# Mutations in a minibinder against ribosomal protein bS16

The binding site on the bacterial small ribosomal subunit protein bS16 posed a problem of mixed chemistry. A patch of leucine, tyrosine and proline side chains lay among many arginines and lysines, interspersed with acids and small polar residues. A binder had to cover the nonpolar surface while accommodating charges of both signs.

Target sequence: MALKIRLQRHGATHRPFYRMVVTEASARRDGRFVEVLGTYEPQASKPENELSVKLDRVDYWKSVGAKPTDTAASLIRKARREAPAETEA

The starting design was a 66-residue minibinder that met the target with two helices.

Starting sequence: GPPPDEETPEERENDADLADFAQGHAEAMAGNPSPGERRELLSNLQSTHRGYLEDRAEKRAERAAQ

Modelled complex:
Amino acid sequence: MALKIRLQRHGATHRPFYRMVVTEASARRDGRFVEVLGTYEPQASKPENELSVKLDRVDYWKSVGAKPTDTAASLIRKARREAPAETEA
Amino acid sequence: GPPPDEETPEERENDADLADFAQGHAEAMAGNPSPGERRELLSNLQSTHRGYLEDRAEKRAERAAQ
Repeated sequence: MALKIRLQRHGATHRPFYRMVVTEASARRDGRFVEVLGTYEPQASKPENELSVKLDRVDYWKSVGAKPTDTAASLIRKARREAPAETEA
Repeated sequence: GPPPDEETPEERENDADLADFAQGHAEAMAGNPSPGERRELLSNLQSTHRGYLEDRAEKRAERAAQ
């Protein structure tokens, strides 16, 4: 019913990465998710792979009522700043 | 409406999400990352924490204005 956009921690203890996912608000943090919206790899070898957010999918889920956590929202803002309106099309 | 410093269920969930994010960064720092990795870990943690505080203050100000 209520949808949230939150982070799921993955990876090794010293090499975390996070998936940004849409989940139901009642779902466990590491539980089922509806869609993966992006990834955050703070130790990615390429800068462009550090943060990758499908902004179109984020916008869609927000339009249907999904609410990002404050941490997820911060990463979404960072992704918008680093992804100018220019697509590779 | 609720007092500005009263914790909402949404704020409790947001705090848990931030705590998990921060713990992951702390564990990465404990693994003796390279200088570049350390800089990125700190930068991302700092910017996320700042954004979190700004968003929380905005939401509380909006509640107070309603």

All structures and binding effects described here were computed, and none of these binders was made or assayed. Each variant was built from the best design so far, called the incumbent, and compared with it.

1. D17M with G31M, both in helix 1, was disfavored by the calculation. Binder Asp17 had rested against target Thr69 and hydrogen-bonded to it, while binder Gly31 had only grazed target His14. Methionine could not replace the carboxylate's bonding and added bulk where glycine had none. The variant could not be placed reliably on the target, so the cause remained uncertain, and the starting design stayed the incumbent.

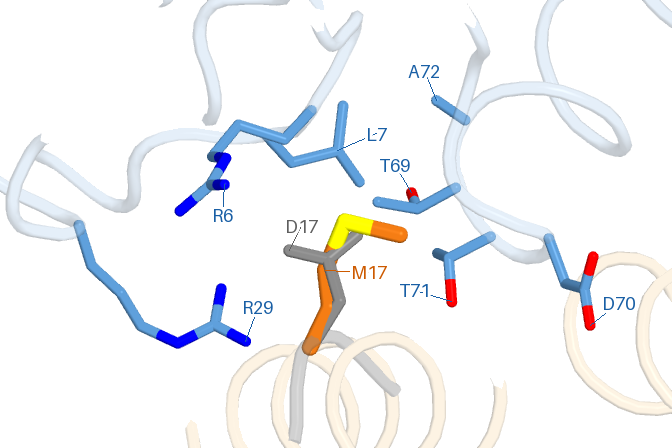
D17M laid onto the earlier design's pose, with the old side chain gray, the new one orange and target residues, including Leu7 and Thr69, blue. Here and below, any dashes link polar atoms that lie close in one sampled model; the text goes by what most predictions agree on, which may be fewer bonds.

2. N14H with L18Y left computed binding about level and was not kept. In helix 1, His14 preserved the asparagine's contact with target Thr69 and Asp70 and its hydrogen bond to the Asp70 side chain, but lost the one to the backbone. Binder Tyr18, like the leucine, hardly reached target Thr71. Elsewhere, binder Asp17 gained a hydrogen bond to the target's Leu7 backbone and binder Lys59 lost its salt bridge to Asp70, changes that may have offset each other.

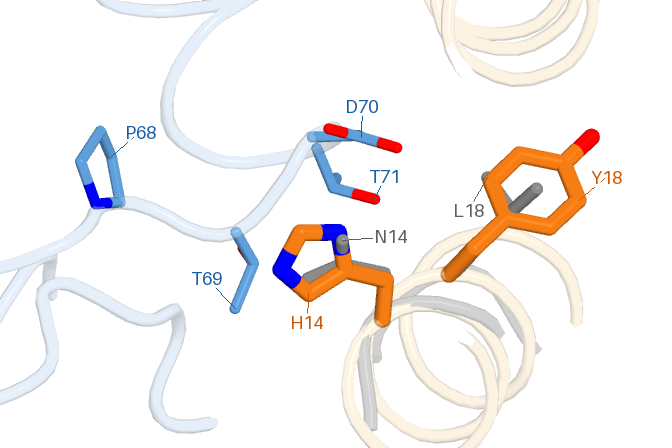
N14H and L18Y beside target Pro68, Thr69, Asp70 and Thr71.

3. Combining D17I and T48N gave a poorer predicted binder, which was dropped. Isoleucine removed the group that had hydrogen-bonded to target Thr69, and asparagine put a more polar side chain where helix 2 had leaned on target Thr71 and Ser74. No dependable bound structure emerged, and the two effects could not be separated.

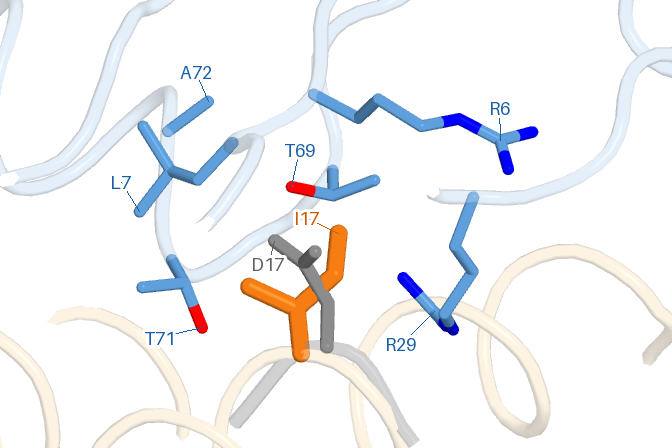
D17I superimposed on the earlier design's pose, near target Arg6, Leu7 and Thr69.

4. Y52F was predicted to stabilize the complex. This helix 2 ring lay against target Asp70 with or without its hydroxyl, so the contacts did not explain the gain. One possibility was that the hydroxyl had been partly shielded from water without a hydrogen bond to the target in return. This variant became the incumbent.

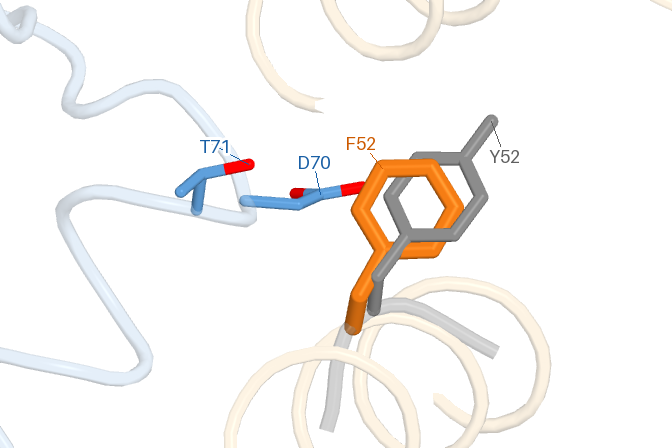
Y52F next to target Asp70 and Thr71.

5. With E13F and D20E, computed binding went down. In the incumbent, these helix 1 acids had formed salt bridges, Glu13 with target Lys4 and Asp20 with target Arg9. Phenylalanine removed a charge whereas glutamate merely extended one, making E13F the likelier cause, although the variant's binding geometry was too uncertain to confirm this. Neither mutation was retained.

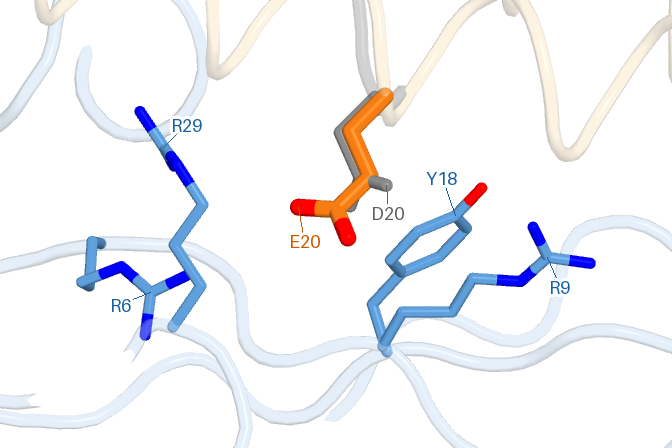
D20E among target Arg6, Arg9, Tyr18 and Arg29.

6. E40R with D55V was strongly favored by the calculation. Both helix 2 acids had sat near target acids, Glu40 by Glu50 and Asp55 by Asp70. Arg40 now formed a salt bridge with Glu50 and a hydrogen bond to the backbone of target Ala44. Val55 gave up a salt bridge to target Arg77 but fitted against Asp70 and Ala73. Binder Thr48 and Phe52 also gained contacts, while binder Asn44 lost its hold on target Tyr40. Relief of charge repulsion plausibly drove the improvement, though neither mutation's share was isolated. Both were carried forward.

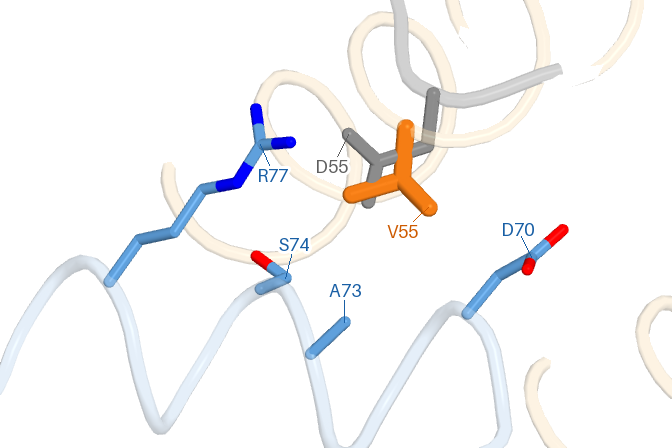
D55V facing target Asp70, Ala73, Ser74 and Arg77.

7. V55A made little difference to predicted binding. Alanine still touched target Asp70 but no longer reached Ala73, and binder Thr48 slipped away from target Leu75. The tolerance suggested that any benefit at position 55 owed more to removing the acid than to valine's bulk. The incumbent kept Val55.

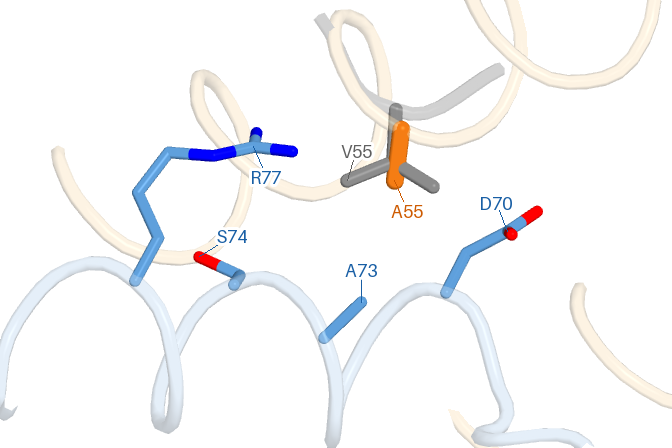
V55A alongside target Asp70, Ala73, Ser74 and Arg77.

8. D20P was predicted to destabilize the complex severely and was discarded. It removed the acid paired with target Arg9, and no credible docked arrangement was found. Proline lacks the amide hydrogen needed within a helix, so disruption of helix 1, right beside the extensively packed binder Phe21, probably mattered more than the salt bridge.

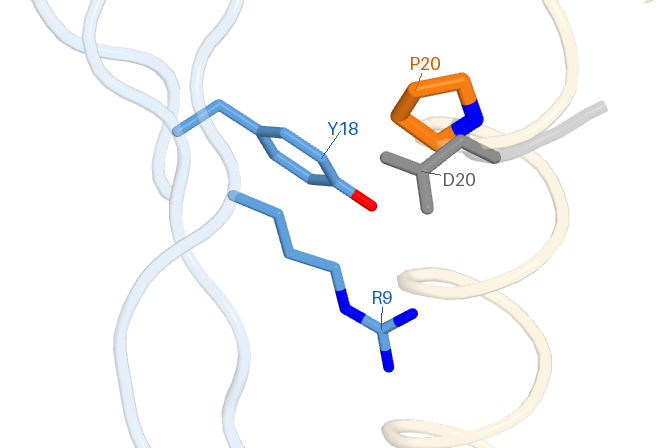
D20P overlaid on the earlier design's pose, with target Arg9 and Tyr18.

9. The calculation was indifferent to K59Q. Lys59 in helix 2 had formed a salt bridge with target Asp70, whereas glutamine only skimmed Asp70 and Lys67. Binder Glu10 meanwhile came into contact with target Lys67. The lysine's ion pair apparently contributed little, or the new contact compensated for it. The incumbent was unchanged.

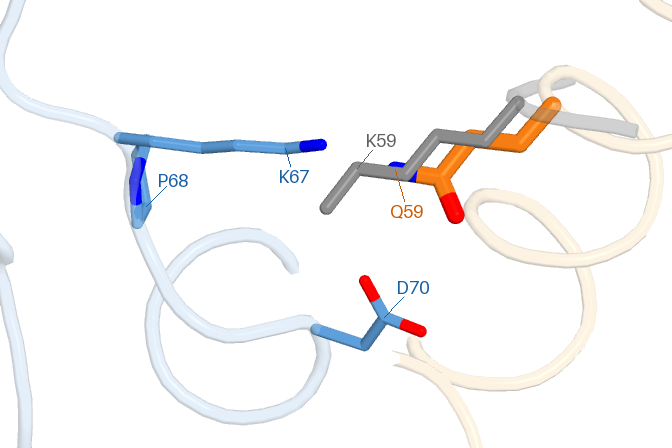
K59Q near target Lys67, Pro68 and Asp70.

10. N14D with D20E was neither a better nor a poorer predicted binder, and was set aside. Binder Asp14 gained a salt bridge to target Lys4 but brought its charge close to target Asp70. Binder Glu20 lay along target Arg9 without the former salt bridge. Tolerance of Glu20 here pointed further toward E13F as the liability in variant 5, although the backgrounds differed.

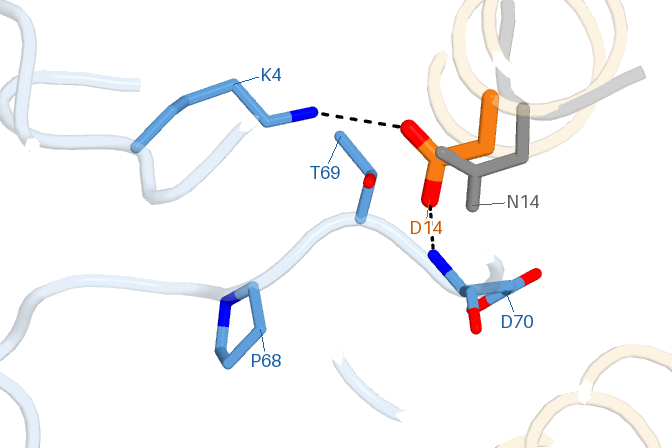
N14D amid target Lys4, Pro68, Thr69 and Asp70.

11. N14D alone also left computed binding essentially unchanged. Asp14 again paired with target Lys4, and it hydrogen-bonded to the backbone of target Asp70 in place of the side chain. Attraction to the lysine and repulsion from the aspartate may have cancelled. Comparison with variant 10 implied that D20E was itself close to neutral. Asn14 stayed.

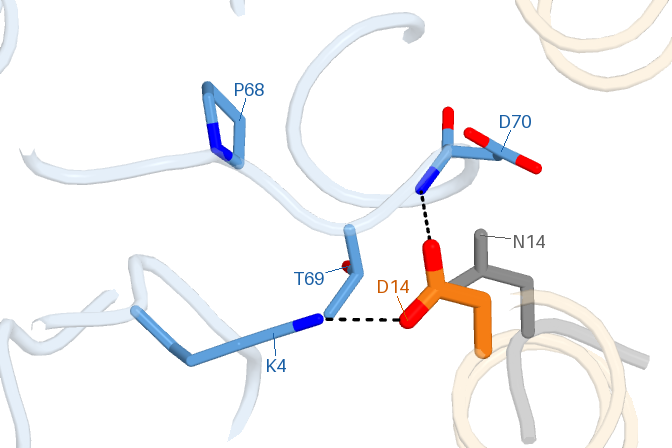
N14D with target Lys4, Thr69 and Asp70.

12. D17E together with K59R produced a better predicted binder. Glu17 kept the hydrogen bond to target Thr69 and, being one methylene longer, also reached target Leu7, touching it and hydrogen-bonding to its backbone. Arg59 preserved the salt bridge to target Asp70 while adding contact with Lys67 and a hydrogen bond to the Pro68 backbone, as its broad guanidinium group allowed. Each mutation conserved charge and added a backbone partner, so either could have supplied the gain. Both entered the incumbent.

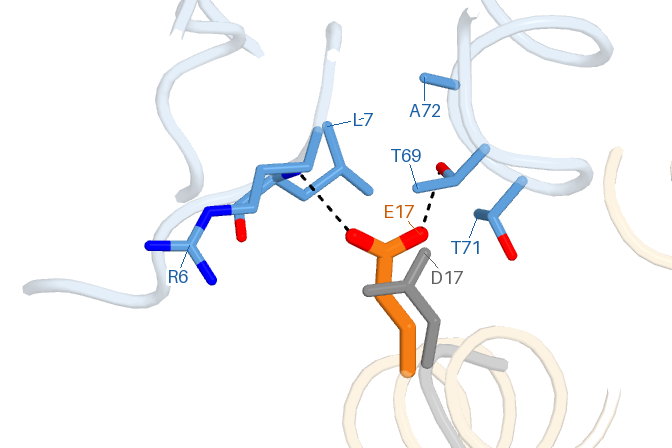
D17E beside target Arg6, Leu7 and Thr69.

13. Computed binding fell sharply with G51V and R59L, and the pair was rejected. In helix 2, Val51 pressed against target Ser74 and Arg77, where glycine had made almost no contact. Leu59 lost the arginine's interactions with target Lys67 and Pro68 and scarcely met Asp70. Binder Thr48 and Phe52 lost contacts too, suggesting that the valine may have nudged the helix away, compounding the loss of polar bonds.

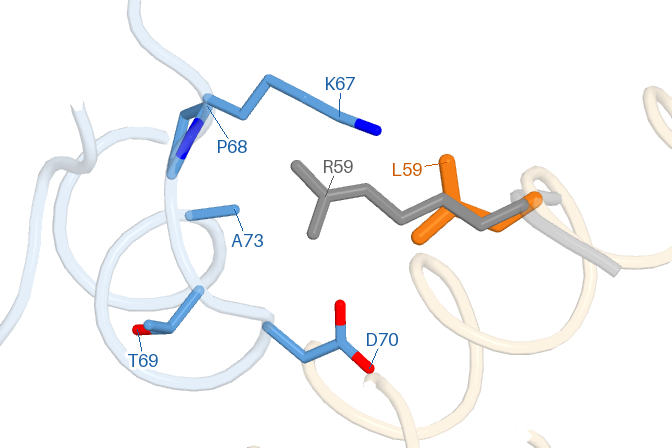
R59L near target Lys67, Pro68 and Asp70.

14. E58L with R59V was heavily disfavored by the calculation. These neighbors in helix 2 had bridged to opposite target charges, Glu58 to Arg77 and Arg59 to Asp70. Leu58 only brushed Arg77, and Val59 had no lasting contact with the target. Binder Glu54 took over the pairing with Arg77, evidently without making up the loss. Replacing Arg59 was common to this variant and the previous one, but was isolated in neither. The incumbent stood.

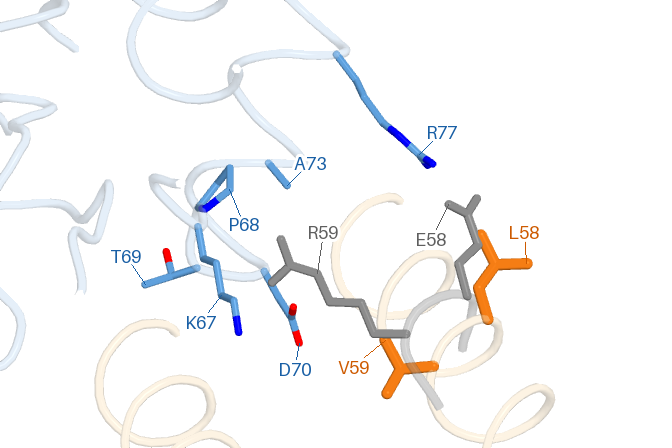
R59V and E58L opposite target Lys67, Pro68, Asp70 and Arg77.

15. N14V plus E37Y made a much poorer predicted binder and was not adopted. Val14 still sat against target Thr69 and Asp70, but its side chain could not hydrogen-bond. In helix 2, Tyr37 traded a salt bridge with target Arg15 for contact with Gln43 and a hydrogen bond to its backbone. Binder Arg59 also came near the like charge of target Lys67. Either lost polar interaction could have contributed to the drop.

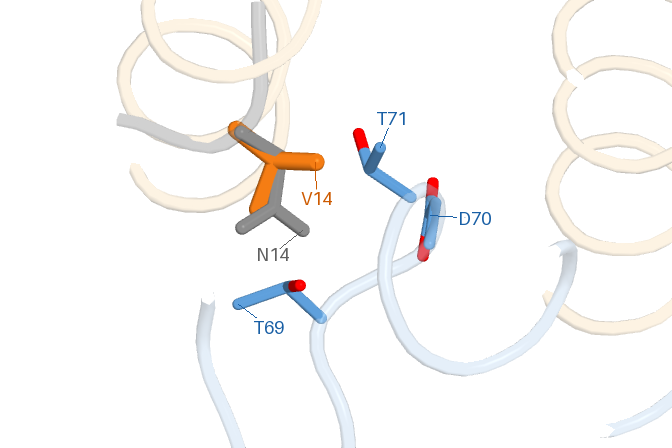
N14V against target Thr69, Asp70 and Thr71.

16. T48I with G51E was predicted to destabilize the complex. Ile48 stayed against target Leu75, but the hydrogen bond from this position to Ser74 disappeared. Glu51 contacted target Ser74 and Arg77 and formed a salt bridge with Arg81, while binder Ser47 lost its hydrogen bond to target Lys78. The new ion pair apparently did not repay the lost hydrogen bonds or possible crowding between the helices. Neither mutation was kept.

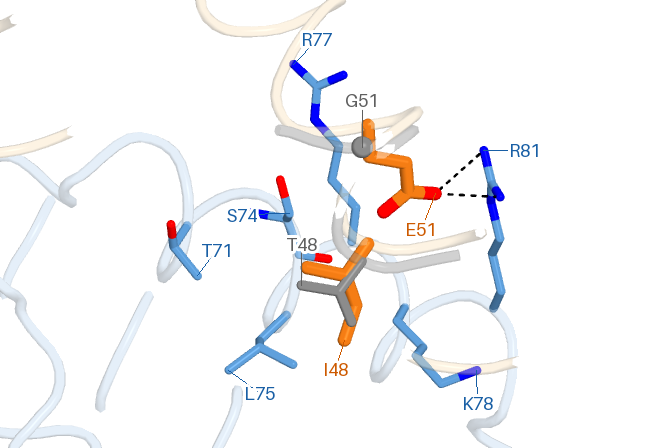
T48I and G51E along target Ser74, Leu75, Arg77, Lys78 and Arg81.

The best design overall was variant 12, which carried D17E, E40R, Y52F, D55V and K59R. It was a far better predicted binder than the start, and its interface was modelled with confidence.

Final sequence: GPPPDEETPEERENDAELADFAQGHAEAMAGNPSPGERRRLLSNLQSTHRGFLEVRAERRAERAAQ

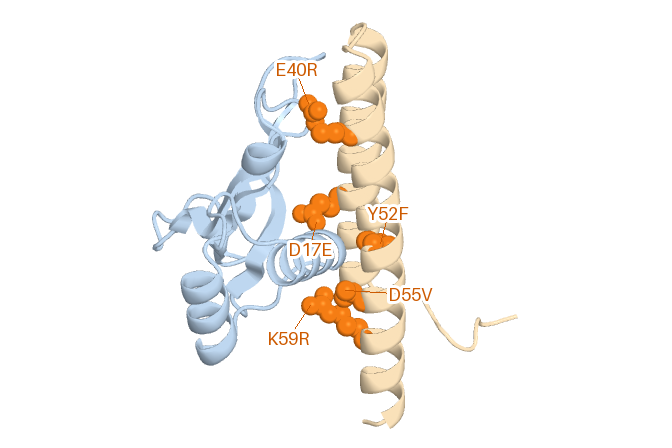
The final complex, with the target pale blue, the binder pale orange and side chains that differ from the start as orange spheres.

On helix 1, the predictions favored an aromatic center flanked by acids. Binder Phe21 covered target Leu7, Tyr18, Tyr40, Thr71 and Leu75, and binder His25 bonded to Tyr40, although neither position was varied. Binder Glu10 paired with target Lys67, Glu13 with target Lys4, and Asp20 and Glu27 with target Arg9. The preferred design had a glutamate at 17, long enough to reach the target backbone, and position 14 accepted several hydrogen-bonding side chains.

On helix 2, the predictions favored arginines at 40 and 59 facing target Glu50 and Asp70, phenylalanine at 52, and a small nonpolar residue at 55. Binder Glu37 and Glu58 remained opposite target arginines, with Thr48 and Gly51 close to target Ser74. The calculation disfavored proline within helix 1 and, on evidence from paired mutations, acids at 40 and 55, larger residues at 51, and hydrophobic replacements for the polar side chains at 13, 14, 17, 58 and 59.